# Mutating an antibody Fv against a putative pre-16S rRNA nuclease

The target was the putative pre-16S rRNA nuclease of *Blochmanniella pennsylvanica*.

Target sequence: MRDVNCVGIVMGFDFGTKHIGVAIGQKLTCTAQPLTVLQSQSGVPNWKRIRDIYNTWKPMIFVVGLPLKIDGSEQPITILAKIFAIQLKELFPVPVKMHDERFSTSEARLNYFKYYHDDLCARSNIKINAIAAGVILKSWLNKS

Starting heavy chain (HC) and light chain (LC), each numbered sequentially: VH: EVTLKESGPALVKPTQTLTLTCTFSGFLISLPNVEGGWIRQPPGKALEWLANITSDDKKFYNPSLKNRLTISKDTSKNQVVLTMTNMDPVDTATYYCARIYLPSLDVWGQGTMVTVSS VL: DIQMTQSPSSLSASVGDRVTITCLASEDTRNPAAWYQQKPGKAPKLLIYATSTLESGVPSRFSGSGSGTDYTLTISSLQPEDFATYYCQQQPGGRSTFGGGTKVEIK

Predicted complex (target, then binder):
Amino acid sequence: MRDVNCVGIVMGFDFGTKHIGVAIGQKLTCTAQPLTVLQSQSGVPNWKRIRDIYNTWKPMIFVVGLPLKIDGSEQPITILAKIFAIQLKELFPVPVKMHDERFSTSEARLNYFKYYHDDLCARSNIKINAIAAGVILKSWLNKS
Amino acid sequence: EVTLKESGPALVKPTQTLTLTCTFSGFLISLPNVEGGWIRQPPGKALEWLANITSDDKKFYNPSLKNRLTISKDTSKNQVVLTMTNMDPVDTATYYCARIYLPSLDVWGQGTMVTVSS
Amino acid sequence: DIQMTQSPSSLSASVGDRVTITCLASEDTRNPAAWYQQKPGKAPKLLIYATSTLESGVPSRFSGSGSGTDYTLTISSLQPEDFATYYCQQQPGGRSTFGGGTKVEIK
């Protein structure tokens, strides 16, 4: 019924070939906050940095955005995001969930997160990709 | 730059209700993912958490203060509000508000001293 | 809810000393720890979040470590401005819990 894991951290990813946005959140509070952006080298994720972040936050679940076209069809980045999710599942002992990015944001909410980056982040330099990861994660928290 | 400031009465009589406000400057509490909290510290004693409020208006309270606490947002004034009923001299403390980010309290107000005395 | 047991409650040290403060959670919540510094008459100030990450502007002599239930704050070479009270904290499920504090005093 109640699970101690309900108080744990969840982690979201906005996959891209050059940049991967990362956010963290909590189930009980239904909150998601941008964390960082990881730089990829020639399309290869920075797995060392991902492992460091995993060790720091010890998330109970990974959530990866599923970047579909508006009509729901796949595109090349969709395949790469799925590969990224498989690699996460192979390297880390936590479940990986994919979340349809079309559900995660209205245009208004995405624009709101852009303003939020400029006004709220005390740590400055939070980039649009980290905010996008936060939107994905928040949308997943709202549906689960 | 984000700053927080507490305001409210410095003196409250026993049994009265305390209302404290925390005014946010440098960002809007109506934004998603804004979380705020209240913490108190009796003179010479440790920090004691009181209440948190999340962006989705979820509220969490220190269970040892059973039903004495109410936390809310007043988005028109960009404020988080704490109400504490049935005040007692042991509640004399400095009351702080803080912002929650990356499950830590990254911005604190300067605190307001509340004395409960007849 | 969890409890954070912080030790020692106070310590005396000299400038240049290495200081270690520990914090024990009553159970493993899979949440990171944060550390705060408080000087007399002032609000607490965030030093470390995410167990080991320094807040902006915090000197590198401060470090944090830990996992599971055990967390530590270390000051590698104590400076005059470091005499203060230190608190650990976690926020599992949105509910903050603080340690009892450690007062660091001049020897």

All structures and binding effects described here came from computation rather than measurement.

## Round 1

HC Leu102Ser made predicted binding far weaker. In CDR-H3, the leucine had nestled against target Ile24, Leu35, Trp57 and Arg123, with a backbone hydrogen bond to target Gln33. The mutant could not be placed reliably, probably because a small polar side chain could not cover this largely hydrophobic patch.

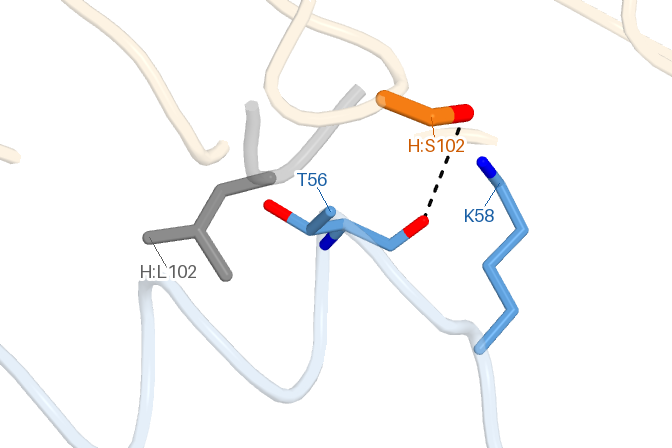
HC Leu102Ser (old side chain gray, new orange) near target Thr56 and Lys58 (blue), with the old binder overlaid on the new pose. Each close-up shows one of several predicted models, with close polar atoms joined by dashes; the text follows the consensus of the predictions, so the two can differ.

## Round 2

Together, HC Ser30Met and Thr54Ser ranked higher and became the best design so far. HC Met30 reached target Tyr115, whereas serine had lacked a steady partner. HC Ser54 stayed against target Thr29 and added a hydrogen bond to its backbone. Either mutation could have supplied the gain.

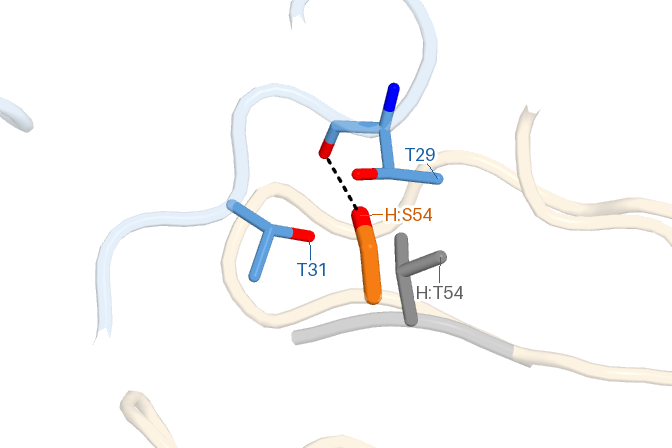
HC Thr54Ser beside target Thr29 and Thr31.

## Round 3

HC Pro32Gly with Ser54Thr left predicted binding essentially unchanged and was not kept. Neither residue at HC 32 engaged the target steadily. HC Thr54 touched target Thr29 and Thr31 but lost the backbone hydrogen bond, so gains and losses may have balanced.

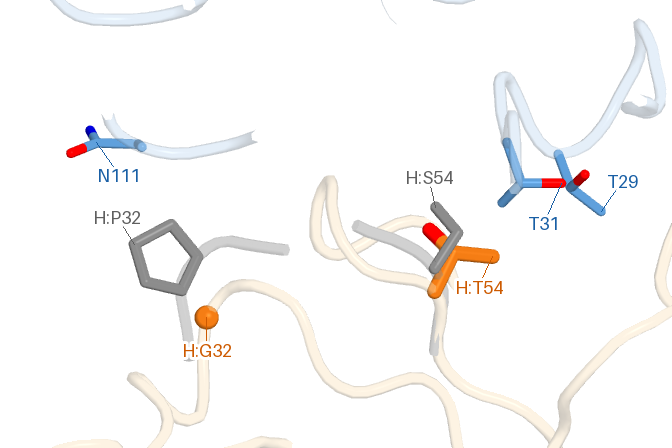
HC Ser54Thr and Pro32Gly with target Thr29, Thr31 and Asn111.

## Round 4

With HC Glu35Lys, the modelled interface deteriorated sharply. Glutamate had lain against target Thr31 and hydrogen-bonded to it, while lysine yielded no dependable binding arrangement. A longer, positively charged side chain probably fitted this site poorly.

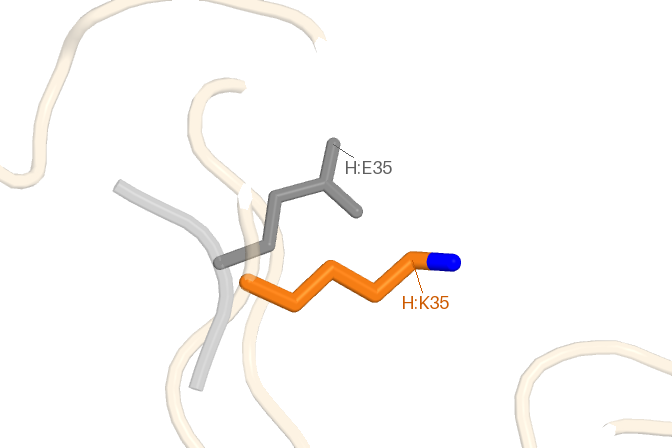
HC Glu35Lys, with the old binder overlaid on the new pose and no target residue close enough to draw.

## Round 5

HC Met30Trp ranked about level with the best design so far, so methionine stayed. The indole reached target Lys114 as well as Tyr115, but HC Val34 lost contact with that tyrosine. Extra aromatic surface apparently brought no net benefit.

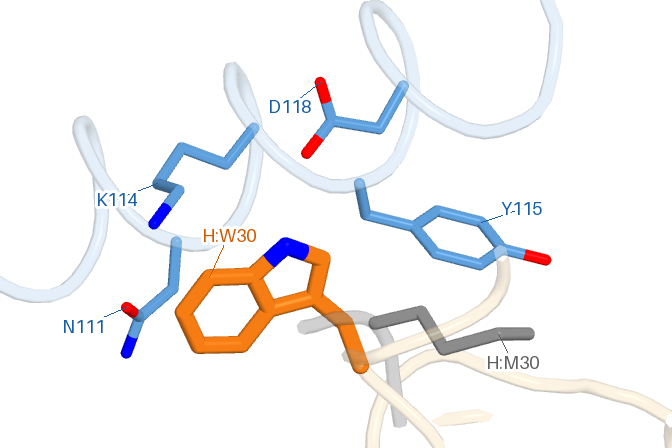
HC Met30Trp with target Asn111, Lys114, Tyr115 and Asp118.

## Round 6

Combining HC Glu35Ile and Ser54Thr made little difference to predicted binding, and neither was adopted. HC Ile35 met target Thr29 and Thr31, but both mutated positions lost their hydrogen bonds and the binder shifted. Nonpolar contact may have offset those losses.

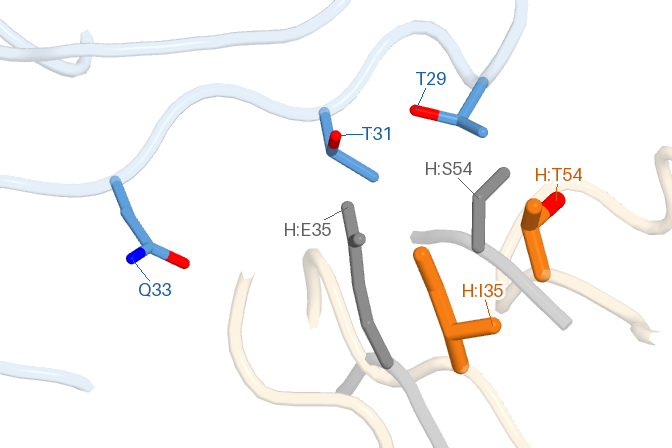
HC Glu35Ile and Ser54Thr beside target Thr29, Thr31 and Gln33.

## Round 7

LC Gly94Thr greatly reduced predicted binding. This CDR-L3 glycine had only grazed target Gln26 and Thr29, yet the mutant's placement became uncertain. Lost contacts explained little; the loop may have needed glycine's small size or backbone freedom.

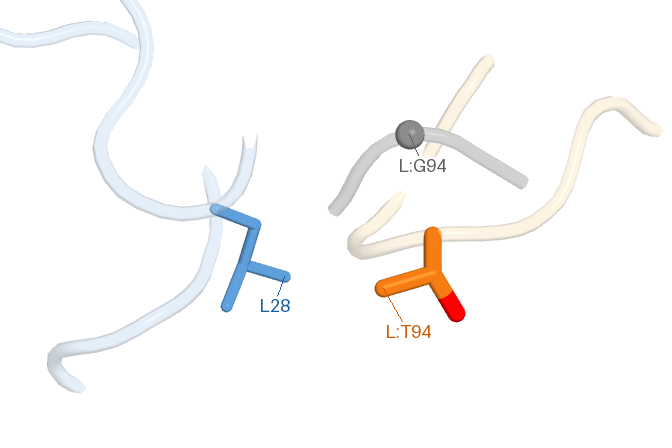
LC Gly94Thr near target Leu28, with the old binder overlaid on the new pose.

## Round 8

HC Asn33Gly plus LC Asn31Ser ranked lower. The HC mutation removed a contact with target Tyr115, the LC mutation removed a hydrogen bond to the backbone of target Val7, and the binder moved. Shortening either side chain could have loosened its hold.

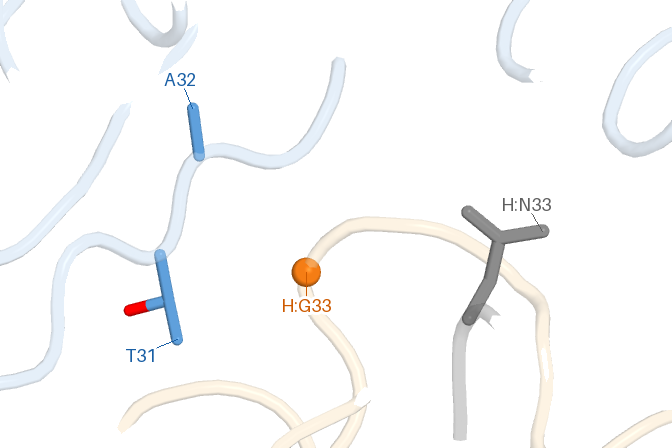
HC Asn33Gly near target Thr31 and Ala32, with the old binder overlaid on the new pose.

## Round 9

After HC Met30Ser and Pro32Gly, predicted binding was stronger, and both were carried forward with HC Ser54. Neither new residue contacted the target consistently. Elsewhere, HC Val2 met target Ala122, and HC Arg99 hydrogen-bonded to the backbone of target Cys121. A more flexible CDR-H1 may have let the binder settle differently, although the two mutations were not tested separately.

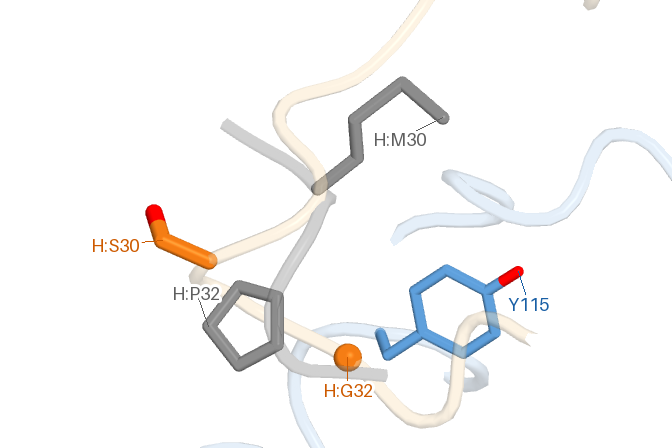
HC Met30Ser and Pro32Gly near target Tyr115, with the old binder overlaid on the new pose.

## Round 10

HC Tyr101Glu ranked far below the best design so far. Tyrosine had rested against target Gln33, Tyr116 and Arg123. Glutamate formed a salt bridge with that arginine but lost target Tyr116, suggesting that a charge pair could not replace the broad aromatic ring.

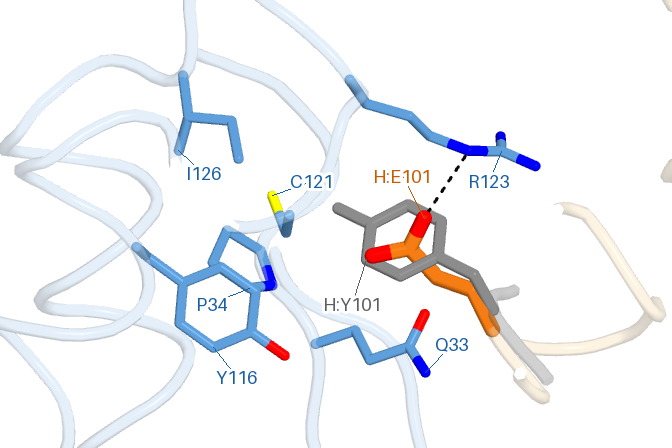
HC Tyr101Glu among target Gln33, Pro34, Tyr116, Cys121, Arg123 and Ile126.

## Round 11

Pairing HC Phe60Ser with LC Gln91Phe weakened predicted binding. Serine gave up the HC ring's contacts with target Leu28 and Thr29, while LC Phe91 merely preserved a backbone hydrogen bond to target Gln26. The lost hydrophobic contact was a plausible cause, though the LC mutation may have contributed.

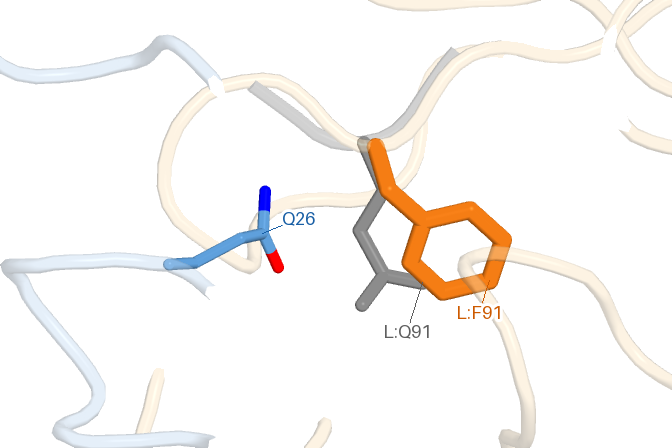
LC Gln91Phe beside target Gln26.

## Round 12

HC Glu35Ile, this time alone, improved the modelled interface and was retained. Isoleucine leaned on target Thr31 without glutamate's hydrogen bond, and HC Asn33 gained one to the backbone of target Ala32. A branched nonpolar side chain may have suited threonine's methyl group while avoiding burial of a charge. Round 6 had differed at HC 30, 32 and 54, so the benefit seemed to depend on context.

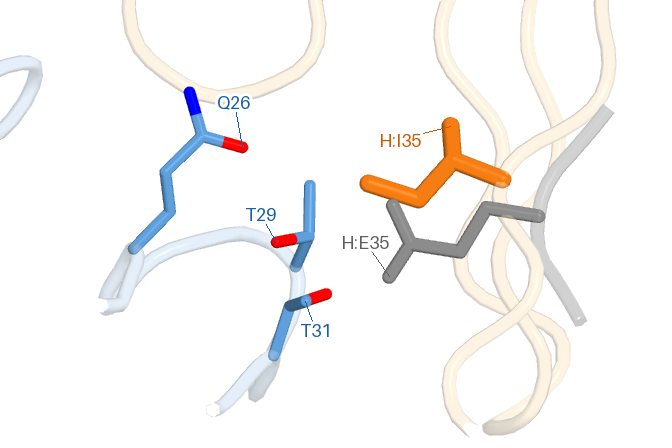
HC Glu35Ile with target Gln26, Thr29 and Thr31.

## Round 13

With HC Asp56Met and LC Thr29Tyr, predicted binding was slightly reduced. Methionine remained against target Cys30 but forfeited the salt bridge to target Lys138. The LC tyrosine made fuller contact than threonine had, covering target Val4 and Val7, which perhaps compensated in part.

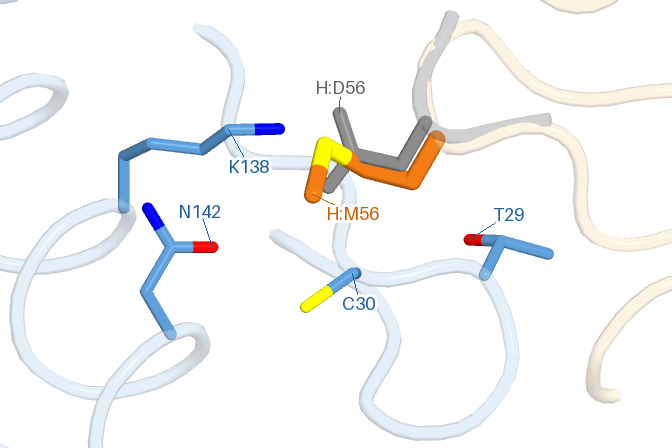
HC Asp56Met with target Thr29, Cys30, Lys138 and Asn142.

## Round 14

HC Asn33Asp and Pro103Leu together ranked about the same and were set aside. Aspartate turned a hydrogen bond with target Lys138 into a salt bridge, and leucine extended proline's contact with target Trp57 to Ile9 and Gln26. Neighbouring HC Leu102 gained target Ile24 but lost packing against Gly25, Gln26 and Gln33, possibly cancelling the benefit.

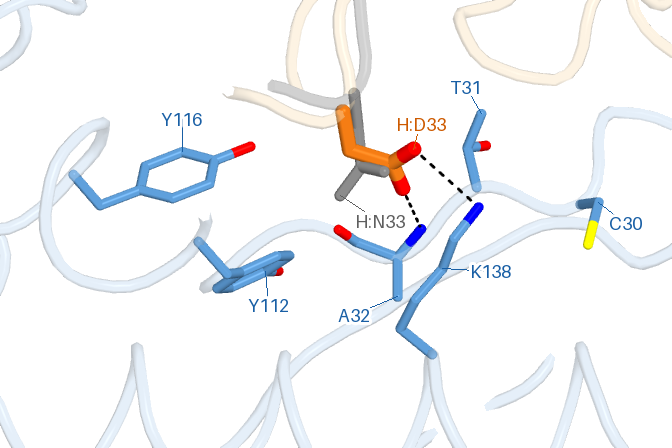
HC Asn33Asp among target Cys30, Thr31, Ala32, Tyr112, Tyr116 and Lys138.

## Round 15

Under LC Thr29Ile and Gln91Ser, the modelled interface deteriorated. Isoleucine reached target Val4, and serine kept the backbone hydrogen bond to target Gln26. The cost may have arisen nearby, where LC Arg30 and Asn31 lost hydrogen bonds to the backbones of target Pro59 and Val7, respectively.

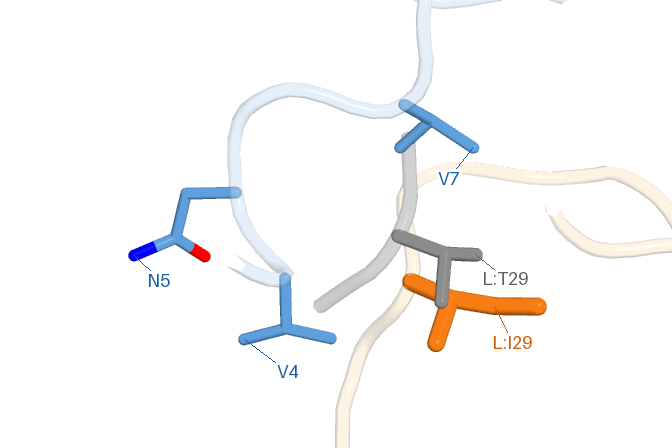
LC Thr29Ile beside target Val4, Asn5 and Val7.

## Round 16

HC Asp56Glu with LC Gln91Tyr gave weaker predicted binding. Glutamate preserved the salt bridge to target Lys138 and tyrosine added contact with target Gln26, so the local interactions did not explain the decline. Losses elsewhere, including that between HC Phe27 and target Tyr115, may have mattered.

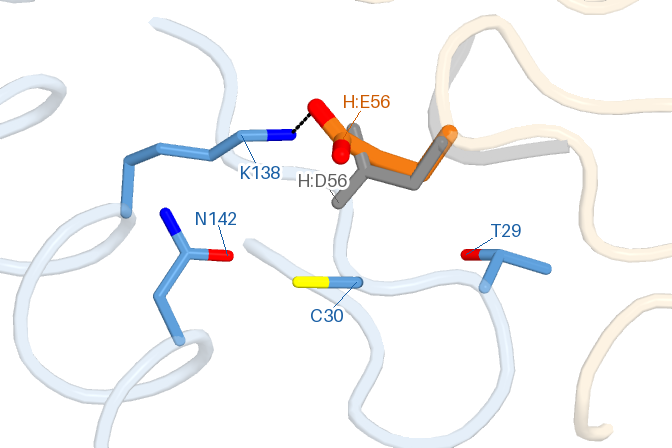
HC Asp56Glu with target Thr29, Cys30, Lys138 and Asn142.

## Round 17

The combination of HC Leu31Ser and Asn33Asp ranked lower. Aspartate again formed a salt bridge with target Lys138. Serine still touched target Tyr115 but offered less nonpolar surface than leucine, and HC Phe27 lost that contact. Since HC Asp33 had been tolerated in round 14, poorer coverage of the tyrosine was a plausible cause.

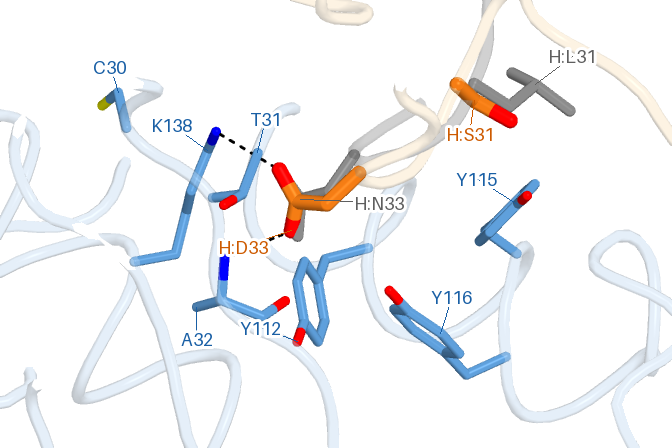
HC Asn33Asp and Leu31Ser with target residues including Thr31, Ala32, Tyr115 and Lys138.

## The final design and what the target wants

The best design overall came from round 12. It carried HC Pro32Gly, Glu35Ile and Thr54Ser, ranked far higher than the start, and had a confidently modelled interface.

Final sequences: VH: EVTLKESGPALVKPTQTLTLTCTFSGFLISLGNVIGGWIRQPPGKALEWLANISSDDKKFYNPSLKNRLTISKDTSKNQVVLTMTNMDPVDTATYYCARIYLPSLDVWGQGTMVTVSS VL: DIQMTQSPSSLSASVGDRVTITCLASEDTRNPAAWYQQKPGKAPKLLIYATSTLESGVPSRFSGSGSGTDYTLTISSLQPEDFATYYCQQQPGGRSTFGGGTKVEIK

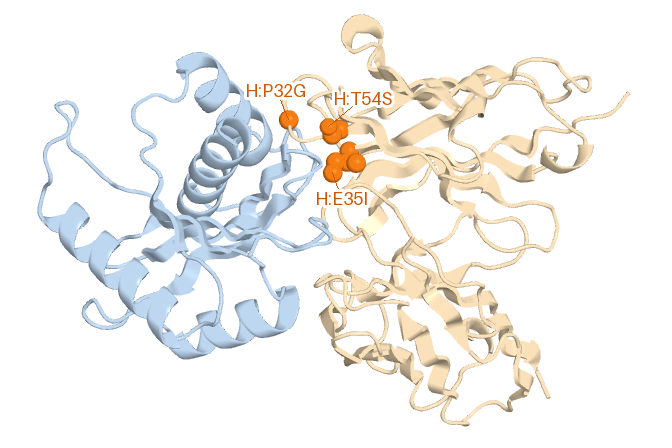
The final complex, with the target pale blue, the binder pale orange and side chains that differ from the start as orange spheres.

The predictions favored an aromatic HC Tyr101 against target Gln33 and Arg123, with hydrophobic HC Leu102 beside it. Along target residues 28 to 31, they favored nonpolar HC Ile35 and, on evidence from paired mutations, small HC Ser54 and aromatic HC Phe60. Paired mutations also supported flexible HC Gly32, hydrophobic HC Leu31 against target Tyr115, and acidic HC Asp56 opposite target Lys138.

In the LC, the predictions favored keeping Gly94 and the hydrogen bonds from Arg30 and Asn31 to the target backbone. Every pair that replaced LC Gln91 ranked lower. The clearest changes to avoid were shrinking or charging the CDR-H3 anchors, placing lysine at HC 35 and enlarging LC 94. A new salt bridge or a larger side chain did not reliably strengthen predicted binding.